The binder covers a helical surface of its target, a PqqD family protein from Streptomyces, where nonpolar side chains sit among many acidic ones.

Target sequence: MRVLPGRGVTATVLENGELLLSKAGGDTYKFAPHTAALWIALRQHDGDPAEAANALAELWNAECVLIRAELEMWVDELRAAELCRVEG

On the target, Val65, Leu66, Ala69, Met73 and Ala80 form the nonpolar part of this surface. Glu70, Glu72, Asp76 and Glu77 make it strongly negative, with Glu63 in a nearby loop. Arg79 adds a positive charge, and His34 lies at the edge.

The binder is a helical protein of 93 residues.

Starting sequence: SLSAYVALAQELYDRNPDAAFAVIKIAIRESRGNEASPQLVREAARFLLQQGAVEKIIEVYELAKREMRGNPRFVELAERSLRRLREALRELQ

Here is the predicted structure of the unmutated complex.
Amino acid sequence: MRVLPGRGVTATVLENGELLLSKAGGDTYKFAPHTAALWIALRQHDGDPAEAANALAELWNAECVLIRAELEMWVDELRAAELCRVEG
Amino acid sequence: SLSAYVALAQELYDRNPDAAFAVIKIAIRESRGNEASPQLVREAARFLLQQGAVEKIIEVYELAKREMRGNPRFVELAERSLRRLREALRELQ
């Protein structure tokens, strides 16, 4: 399973750590630094939610199963808004 | 006003988690039919997940699903979230 940016979606991490996801010719969505870290971890791990969640669990000294649940729930929301796409 | 409820819950949580949770439930009921209601639920759920309070998140999504039953897209996302949360809870137990 591989989570990728949606078609025509631009991602920008702001200096304050927030994430902007912008649809081509459309809306812009802003996410807090914690949520931006979820996105960054996905990019660093080829869109693999399991690997991203493992990395974040280590970084935050947190339960991987809970981080994975959070990440996958957020991906569901991004998919519904066409801000990401899922392969595999 | 929407962010005020979430901010209040966050400030109360360390002192009185039950009161903070009650504030979250009130916020969801007060915002039903509001375009921002799904955003409120997402923010509340994220906060509770950071606290490890999986059972409370399940209660939040069940309440939100009832209050927003006229929004089929939200109901579908809530049901999917509930499945993921219940799976996580089983794995932790």

This was the first baseline, the design each variant was compared with until a better one replaced it. Its helices 3 and 5 did most of the work. Leu49, Leu77, Leu85 and Leu92 supplied nonpolar contacts, while Arg42 formed a salt bridge with target Glu77, and Arg84 with target Glu72 and Asp76. Structures and binding changes alike were computed, read from how convincingly a model placed each variant on the target; nothing was measured.

## Variant 1: Leu49 to Val, Leu77 to Phe, Arg84 to Ile

If the binder took on these three edits, its engagement with the target would likely be severely impaired. In the baseline, Leu49 on helix 3 touched target Leu66 and Glu70. On helix 5, Leu77 met Asp76 and Ala80, and Arg84 paired with Glu72 and Asp76. The variant had no reliable placement, so its new contacts are unknown. Losing the positive charge at 84 may have contributed, but the edits came together. The baseline stayed.

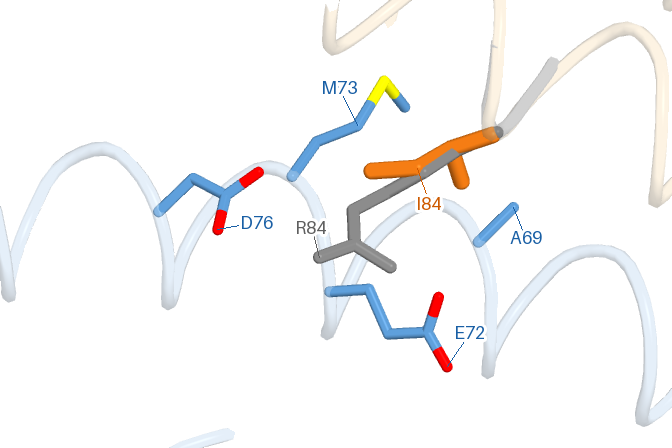
Arg84 to Ile, with the old side chain in gray, the new one in orange, and target Ala69, Glu72, Met73 and Asp76 in blue. Here and below, any dashes link polar atoms that lie close in one sampled model; the text counts only contacts that most of the models share.

## Variant 2: Leu49 to Val, Gln50 to Arg

It was Leu49 to Val with Gln50 to Arg whose consequences were computed here: predicted binding worsened greatly. These helix 3 neighbors had rested against different target residues, Leu49 on Leu66 and Glu70, Gln50 on His34. With no trustworthy pose for the variant, the contacts could not explain the drop or divide the blame. Neither edit was kept.

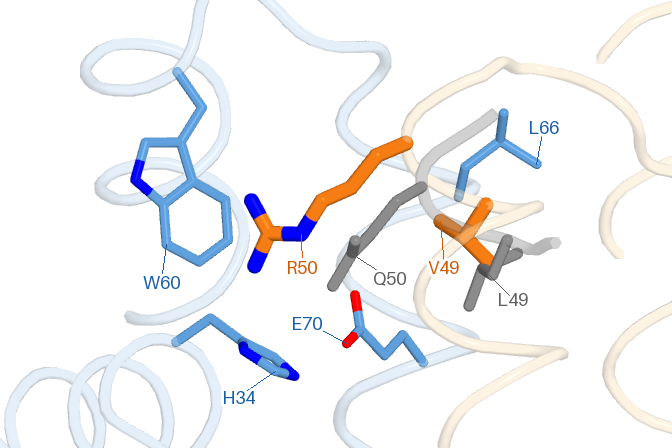
Leu49 to Val and Gln50 to Arg, with target His34, Trp60, Leu66 and Glu70.

## Variant 3: Gln50 to Arg, Ser81 to Gln

Gln50 to Arg with Ser81 to Gln was likely, relative to the baseline, strongly detrimental to binding the target. Gln50 had touched target His34, and Ser81, on helix 5, had touched Met73. Both replacements are larger, but the model gave no clear position for either, so the cause stayed open. The baseline was unchanged.

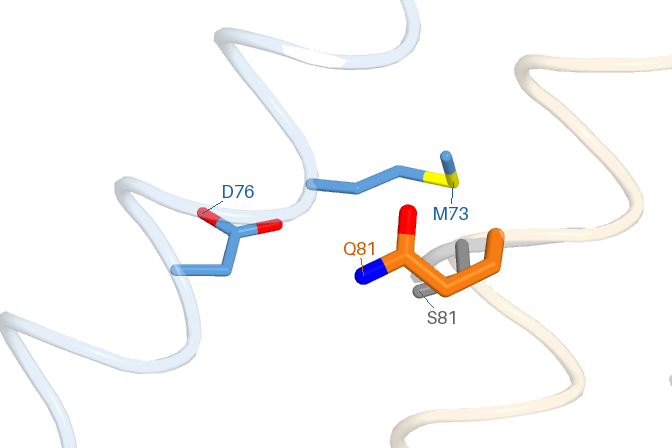
Ser81 to Gln, with target Met73 and Asp76.

## Variant 4: Arg42 to Gln, Arg46 to Val, Arg80 to Lys

If the binder took on these edits, its engagement with the target would likely be severely impaired. Arg42 had paired with target Glu77, Arg46 had only grazed His34, Thr35 and Glu70, and Arg80 had packed against Asp76. The new interface could not be resolved. A plausible reason is that two positive charges were removed opposite an acidic surface; Lys80 kept its charge. The edits were dropped.

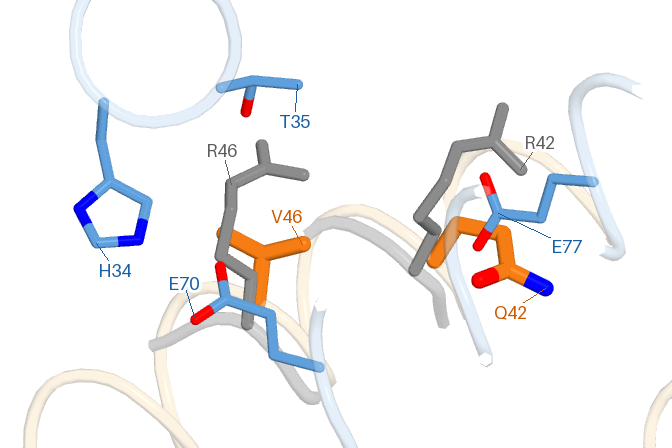
Arg42 to Gln and Arg46 to Val, with target His34, Thr35, Glu70 and Glu77.

## Variant 5: Leu77 to Phe

It was Leu77 to Phe alone whose consequences were computed here: predicted binding worsened greatly. On helix 5, Leu77 had nestled against target Asp76 and Ala80. Phe is also nonpolar, but bulkier and aromatic, so it may not have fitted the same space. The model offered no dependable pose to confirm that. Leu77 stayed in the baseline.

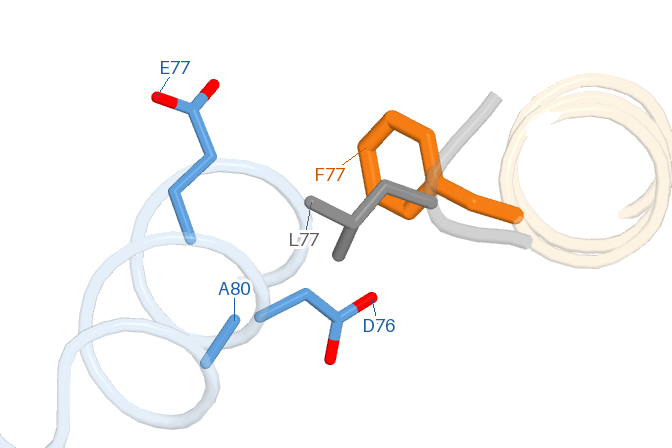
Leu77 to Phe, with target Asp76, Glu77 and Ala80.

## Variant 6: Arg84 to Tyr, Glu91 to Met

Arg84 to Tyr with Glu91 to Met was likely, relative to the baseline, strongly detrimental to binding the target. Arg84 had touched target Met73 and paired with Glu72 and Asp76; Glu91, further along helix 5, had touched Val65. Tyr carries no positive charge to answer those acids, which may have mattered. No firm pose emerged, and the effects of the two edits could not be separated. Neither was kept.

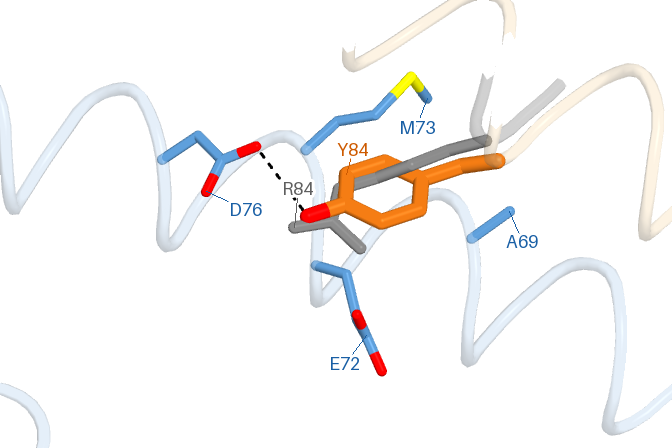
Arg84 to Tyr, with target Ala69, Glu72, Met73 and Asp76.

## Variant 7: Ser81 to Gln

If the binder took on Ser81 to Gln by itself, its engagement with the target would likely be severely impaired. The small Ser81 had sat against target Met73. Gln is longer, yet still polar and uncharged, and without a settled pose the contacts did not show why the prediction fell so far. Ser81 remained.

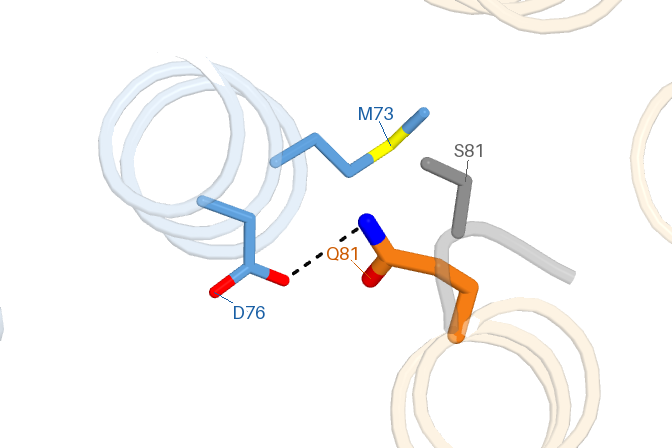
Ser81 to Gln, with target Met73 and Asp76.

## Variant 8: Arg84 to Ile

It was Arg84 to Ile alone whose consequences were computed here: predicted binding worsened plainly. This time the pose was readable. Ile84 packed against target Ala69, Glu72 and Met73, but the salt bridges with Glu72 and Asp76 were gone, and Gln50 lost its contact with His34. The added nonpolar contact probably did not repay the lost charge pairing. Arg84 stayed for now.

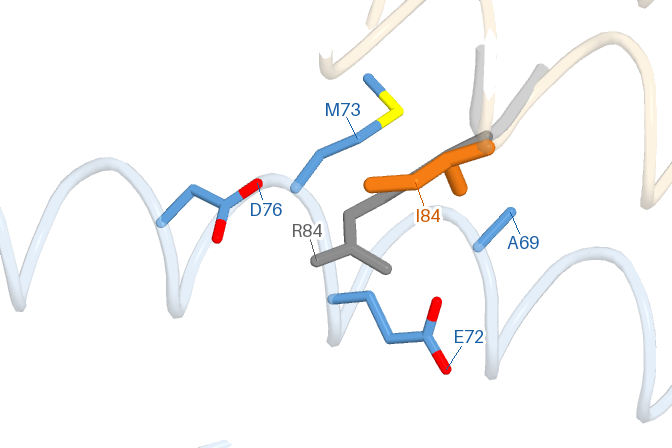
Arg84 to Ile, with target Ala69, Glu72, Met73 and Asp76.

## Variant 9: Arg46 to Tyr, Arg84 to Ile, Glu91 to Arg

This trio was likely, relative to the baseline, detrimental to binding the target, by a plain margin. Tyr46 gained packing on target Glu70 and Trp74, Ile84 again lay on Ala69, Glu72 and Met73, and Arg91 kept Glu91's contact with Val65. The salt bridges of Arg84 were again missing, a likely contributor, though the edits were not tested apart here. The baseline held.

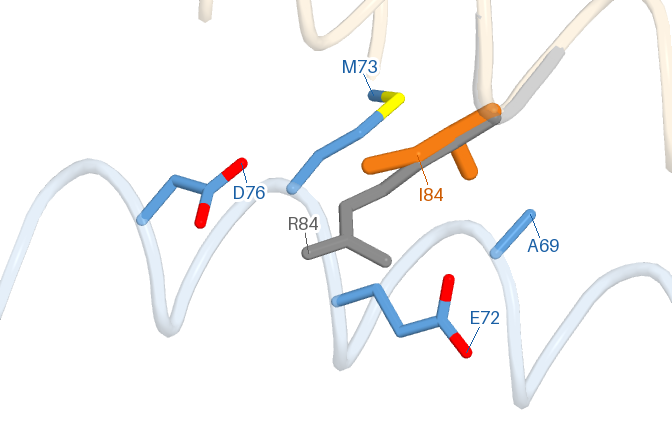
Arg84 to Ile, with target Ala69, Glu72, Met73 and Asp76.

## Variant 10: Gln50 to Asp, Met68 to Trp, Ser81 to Asn

If the binder took on these edits, its engagement with the target would likely be severely impaired. Gln50 had touched target His34 and Ser81 had touched Met73, while Met68, on helix 4, had no steady target contact. The variant's pose was too uncertain to read. Asp50 would bring negative charge to an already acidic surface, one possible reason among three edits. None was carried forward.

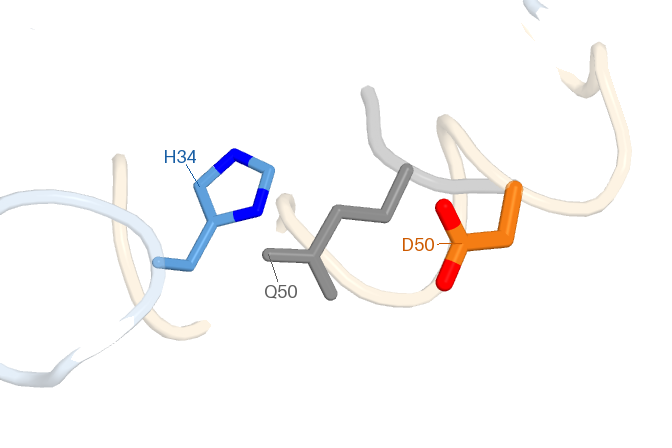
Gln50 to Asp, with target His34.

## Variant 11: Arg42 to Ile

It was Arg42 to Ile whose consequences were computed here: predicted binding worsened greatly. Arg42, on helix 3, had both packed against target Glu77 and formed a salt bridge with it. Ile cannot form that charge pair, which probably hurt, although no solid pose was available to show what replaced it. Arg42 stayed.

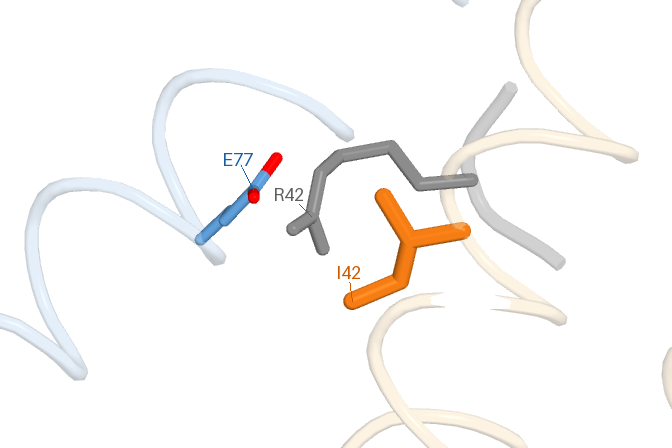
Arg42 to Ile, with target Glu77.

## Variant 12: Glu30 to Leu, Glu87 to Arg

Glu30 to Leu with Glu87 to Arg was likely, relative to the baseline, beneficial for binding the target, by a plain margin. Neither position, on helix 2 and helix 5 respectively, had a steady target contact before or after. Direct contacts therefore did not explain the gain. Replacing two negative charges may have eased repulsion from the acidic target, but the edits were not separated. Both entered the baseline.

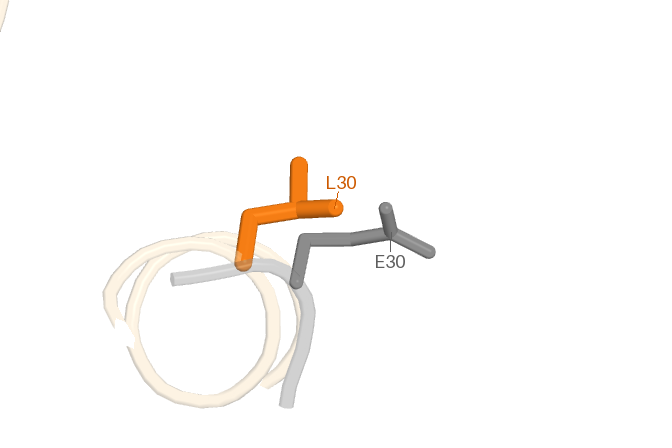
Glu30 to Leu, with no target residue close enough to be drawn.

## Variant 13: Arg46 to Trp, Leu85 to Tyr, Glu91 to Gly

If the new baseline took on these edits, its engagement with the target would likely be severely impaired. Arg46 now packed on target His34, Leu85 on Met73, and Glu91 on Val65. The variant could not be placed with confidence. Large changes in side-chain size at three contact positions may have upset the fit, but no single edit could be blamed. The baseline kept Leu30 and Arg87 and gained nothing new.

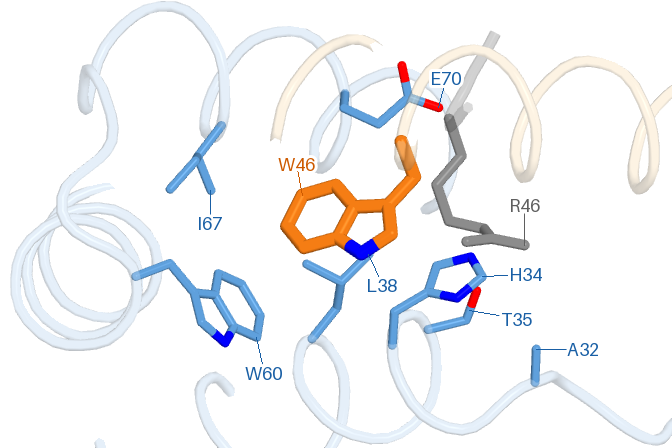
Arg46 to Trp, with target Ala32, His34, Thr35, Leu38, Trp60, Ile67 and Glu70.

## Variant 14: Arg84 to Ile

It was Arg84 to Ile, now beside Arg87, whose consequences were computed here: predicted binding improved plainly. Ile84 gave up the salt bridges with target Glu72 and Asp76 and packed on Ala69, Glu72 and Met73, as in variant 8. This time Arg87 formed a salt bridge with Glu72, which probably offset part of the lost charge pairing. Arg80 also came near the like-charged target Arg79. Ile84 joined the baseline.

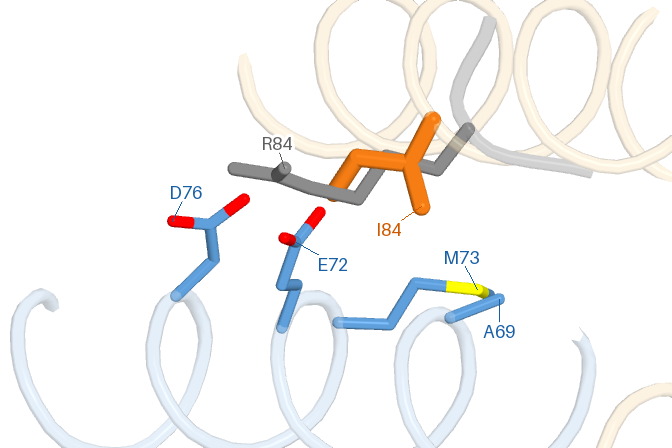
Arg84 to Ile, with target Ala69, Glu72, Met73 and Asp76.

## Variant 15: Arg42 to Ile, Gln50 to Arg

Arg42 to Ile with Gln50 to Arg was likely, relative to the baseline, neutral for binding the target. Ile42 still packed on target Glu77 but lost its salt bridge. Arg50 touched His34 and paired with Glu70, while the unedited Arg46 paired with Glu77. These new charge pairs plausibly compensated for the one lost. With no predicted gain, the baseline was left alone.

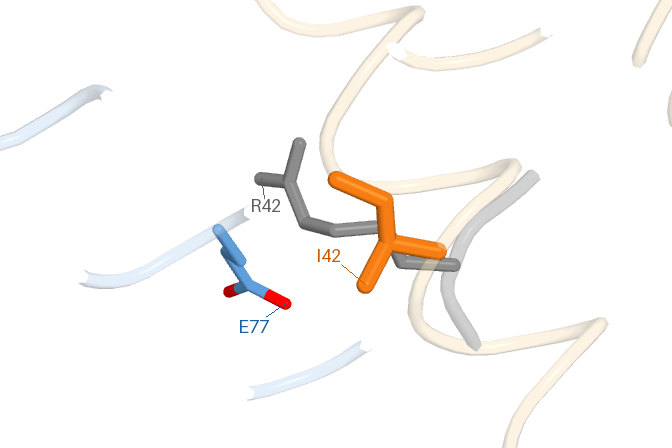
Arg42 to Ile, with target Glu77.

## Variant 16: Leu77 to Asn, Leu92 to Lys

If the binder took on these edits, its engagement with the target would likely be severely impaired. Asn77 lost Leu77's contacts with target Asp76 and Ala80. Near the end of helix 5, Lys92 gained a salt bridge with Glu63 and kept Leu66, but lost Val65. The new charge pair probably could not make up for the lost nonpolar contact. Both leucines stayed.

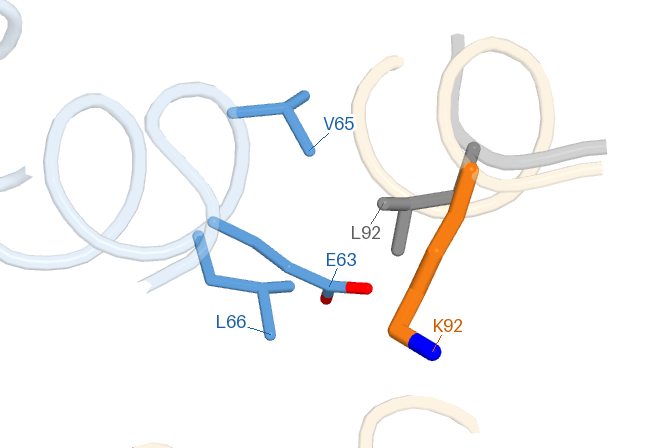
Leu92 to Lys, with target Glu63, Val65 and Leu66.

## Variant 17: Leu49 to Val, Glu91 to Ile

It was Leu49 to Val with Glu91 to Ile whose consequences were computed here: predicted binding worsened greatly. Yet Val49 touched target Leu66 as well as Glu70, Ile91 kept Val65, Gln50 gained a hydrogen bond to His34, and Val54 reached Leu66. The contacts did not explain the result, a reminder that more contacts need not mean a better prediction. The baseline stood.

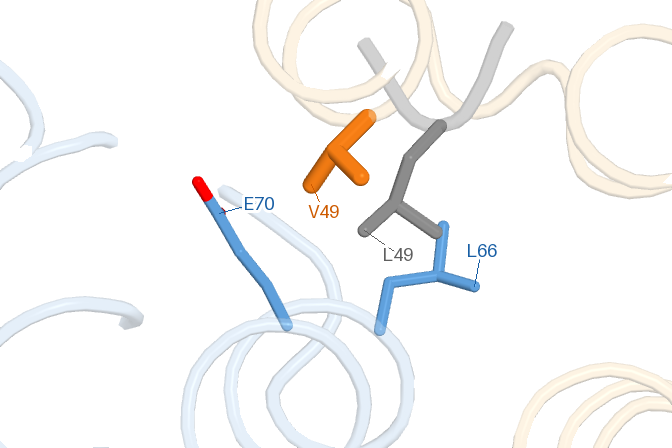
Leu49 to Val, with target Leu66 and Glu70.

## Variant 18: Arg80 to Asn, Ile84 to Trp

Arg80 to Asn with Ile84 to Trp was likely, relative to the baseline, strongly detrimental to binding the target. Asn80 lost the salt bridge with target Asp76 and barely reached it. Trp84 met Arg68, Ala69 and Glu72 but no longer Met73. The binder shifted, Arg87 lost its pairing with Glu72, and Ala88 gained Val65. Lost charge pairing is a likely factor, though the edits were not separated. Neither was kept.

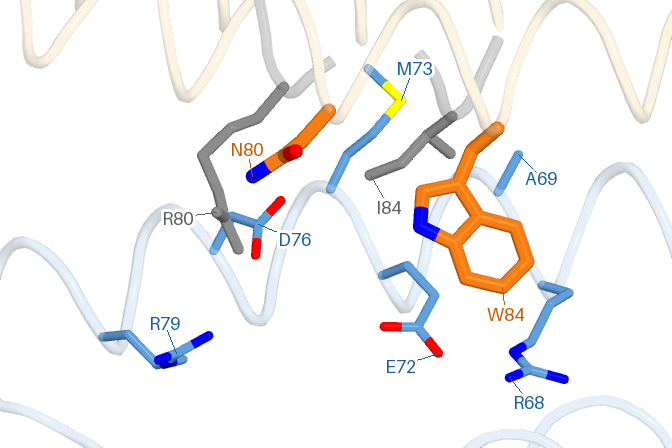
Arg80 to Asn and Ile84 to Trp, with target Arg68, Ala69, Glu72, Met73, Asp76 and Arg79.

## Variant 19: Ser31 to Gly, Glu35 to Pro, Ser81 to Gln

If the binder took on these edits, its engagement with the target would likely be enhanced, by a plain margin. Ser31, on helix 2, and Glu35, in a loop, had no steady target contact before or after. Gln81 still packed on target Met73 and added hydrogen bonds to its backbone and to Asp76, while Leu77 lost Asp76. Those polar contacts may have helped, but the edits arrived together, and Ser81 to Gln alone had looked much worse on the starting design. All three entered the baseline.

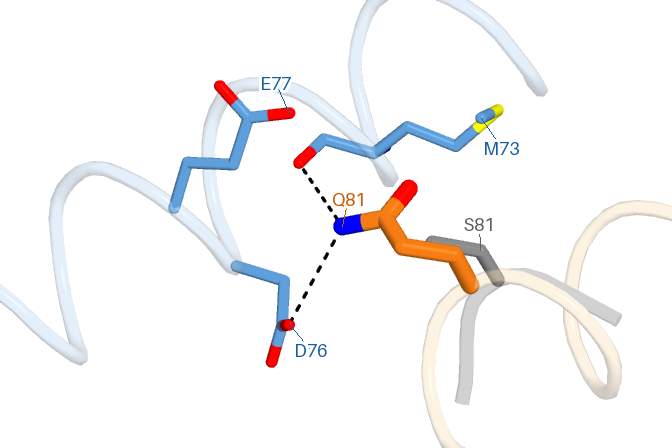
Ser81 to Gln, with target Met73, Asp76 and Glu77.

## The best design

The overall best was the design from variant 19, carrying Glu30 to Leu, Ser31 to Gly, Glu35 to Pro, Ser81 to Gln, Arg84 to Ile and Glu87 to Arg. It was predicted to bind far better than the starting design.

Final sequence: SLSAYVALAQELYDRNPDAAFAVIKIAIRLGRGNPASPQLVREAARFLLQQGAVEKIIEVYELAKREMRGNPRFVELAERQLRILRRALRELQ

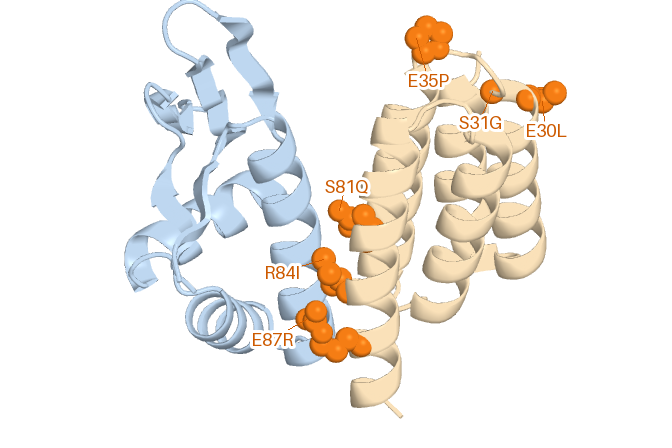
The whole final complex, with the target in pale blue, the binder in pale orange, and the side chains that differ from the start as orange spheres.

## What this target wants from a binder

The predictions favored positive charge facing the target's acids. In the final model, Arg42 and Arg46 paired with Glu77, Arg80 with Asp76, and Arg87 with Glu72. Arg42 mattered most clearly on the starting design; its loss was tolerated later, when Arg50 came with it.

They also favored fitted nonpolar side chains between those charges. Leu85 and Leu92 covered Met73 and the Val65 and Leu66 area, and Leu49 lay against Glu70. Every edit tried at these positions came with others and lowered the prediction, so keeping leucine is sensible but not proven. At position 77, Phe alone was strongly unfavorable. At 84, Ile was favored only once Leu30 and Arg87 were present; Tyr and Trp looked poor, each in company. Gln81 likewise looked good only in the later background.

The predictions advise against adding negative charge here, removing arginines without replacing their charge pairs, or placing bulky aromatics in the tight helix 5 contacts. They also favor retesting an edit after its surroundings change.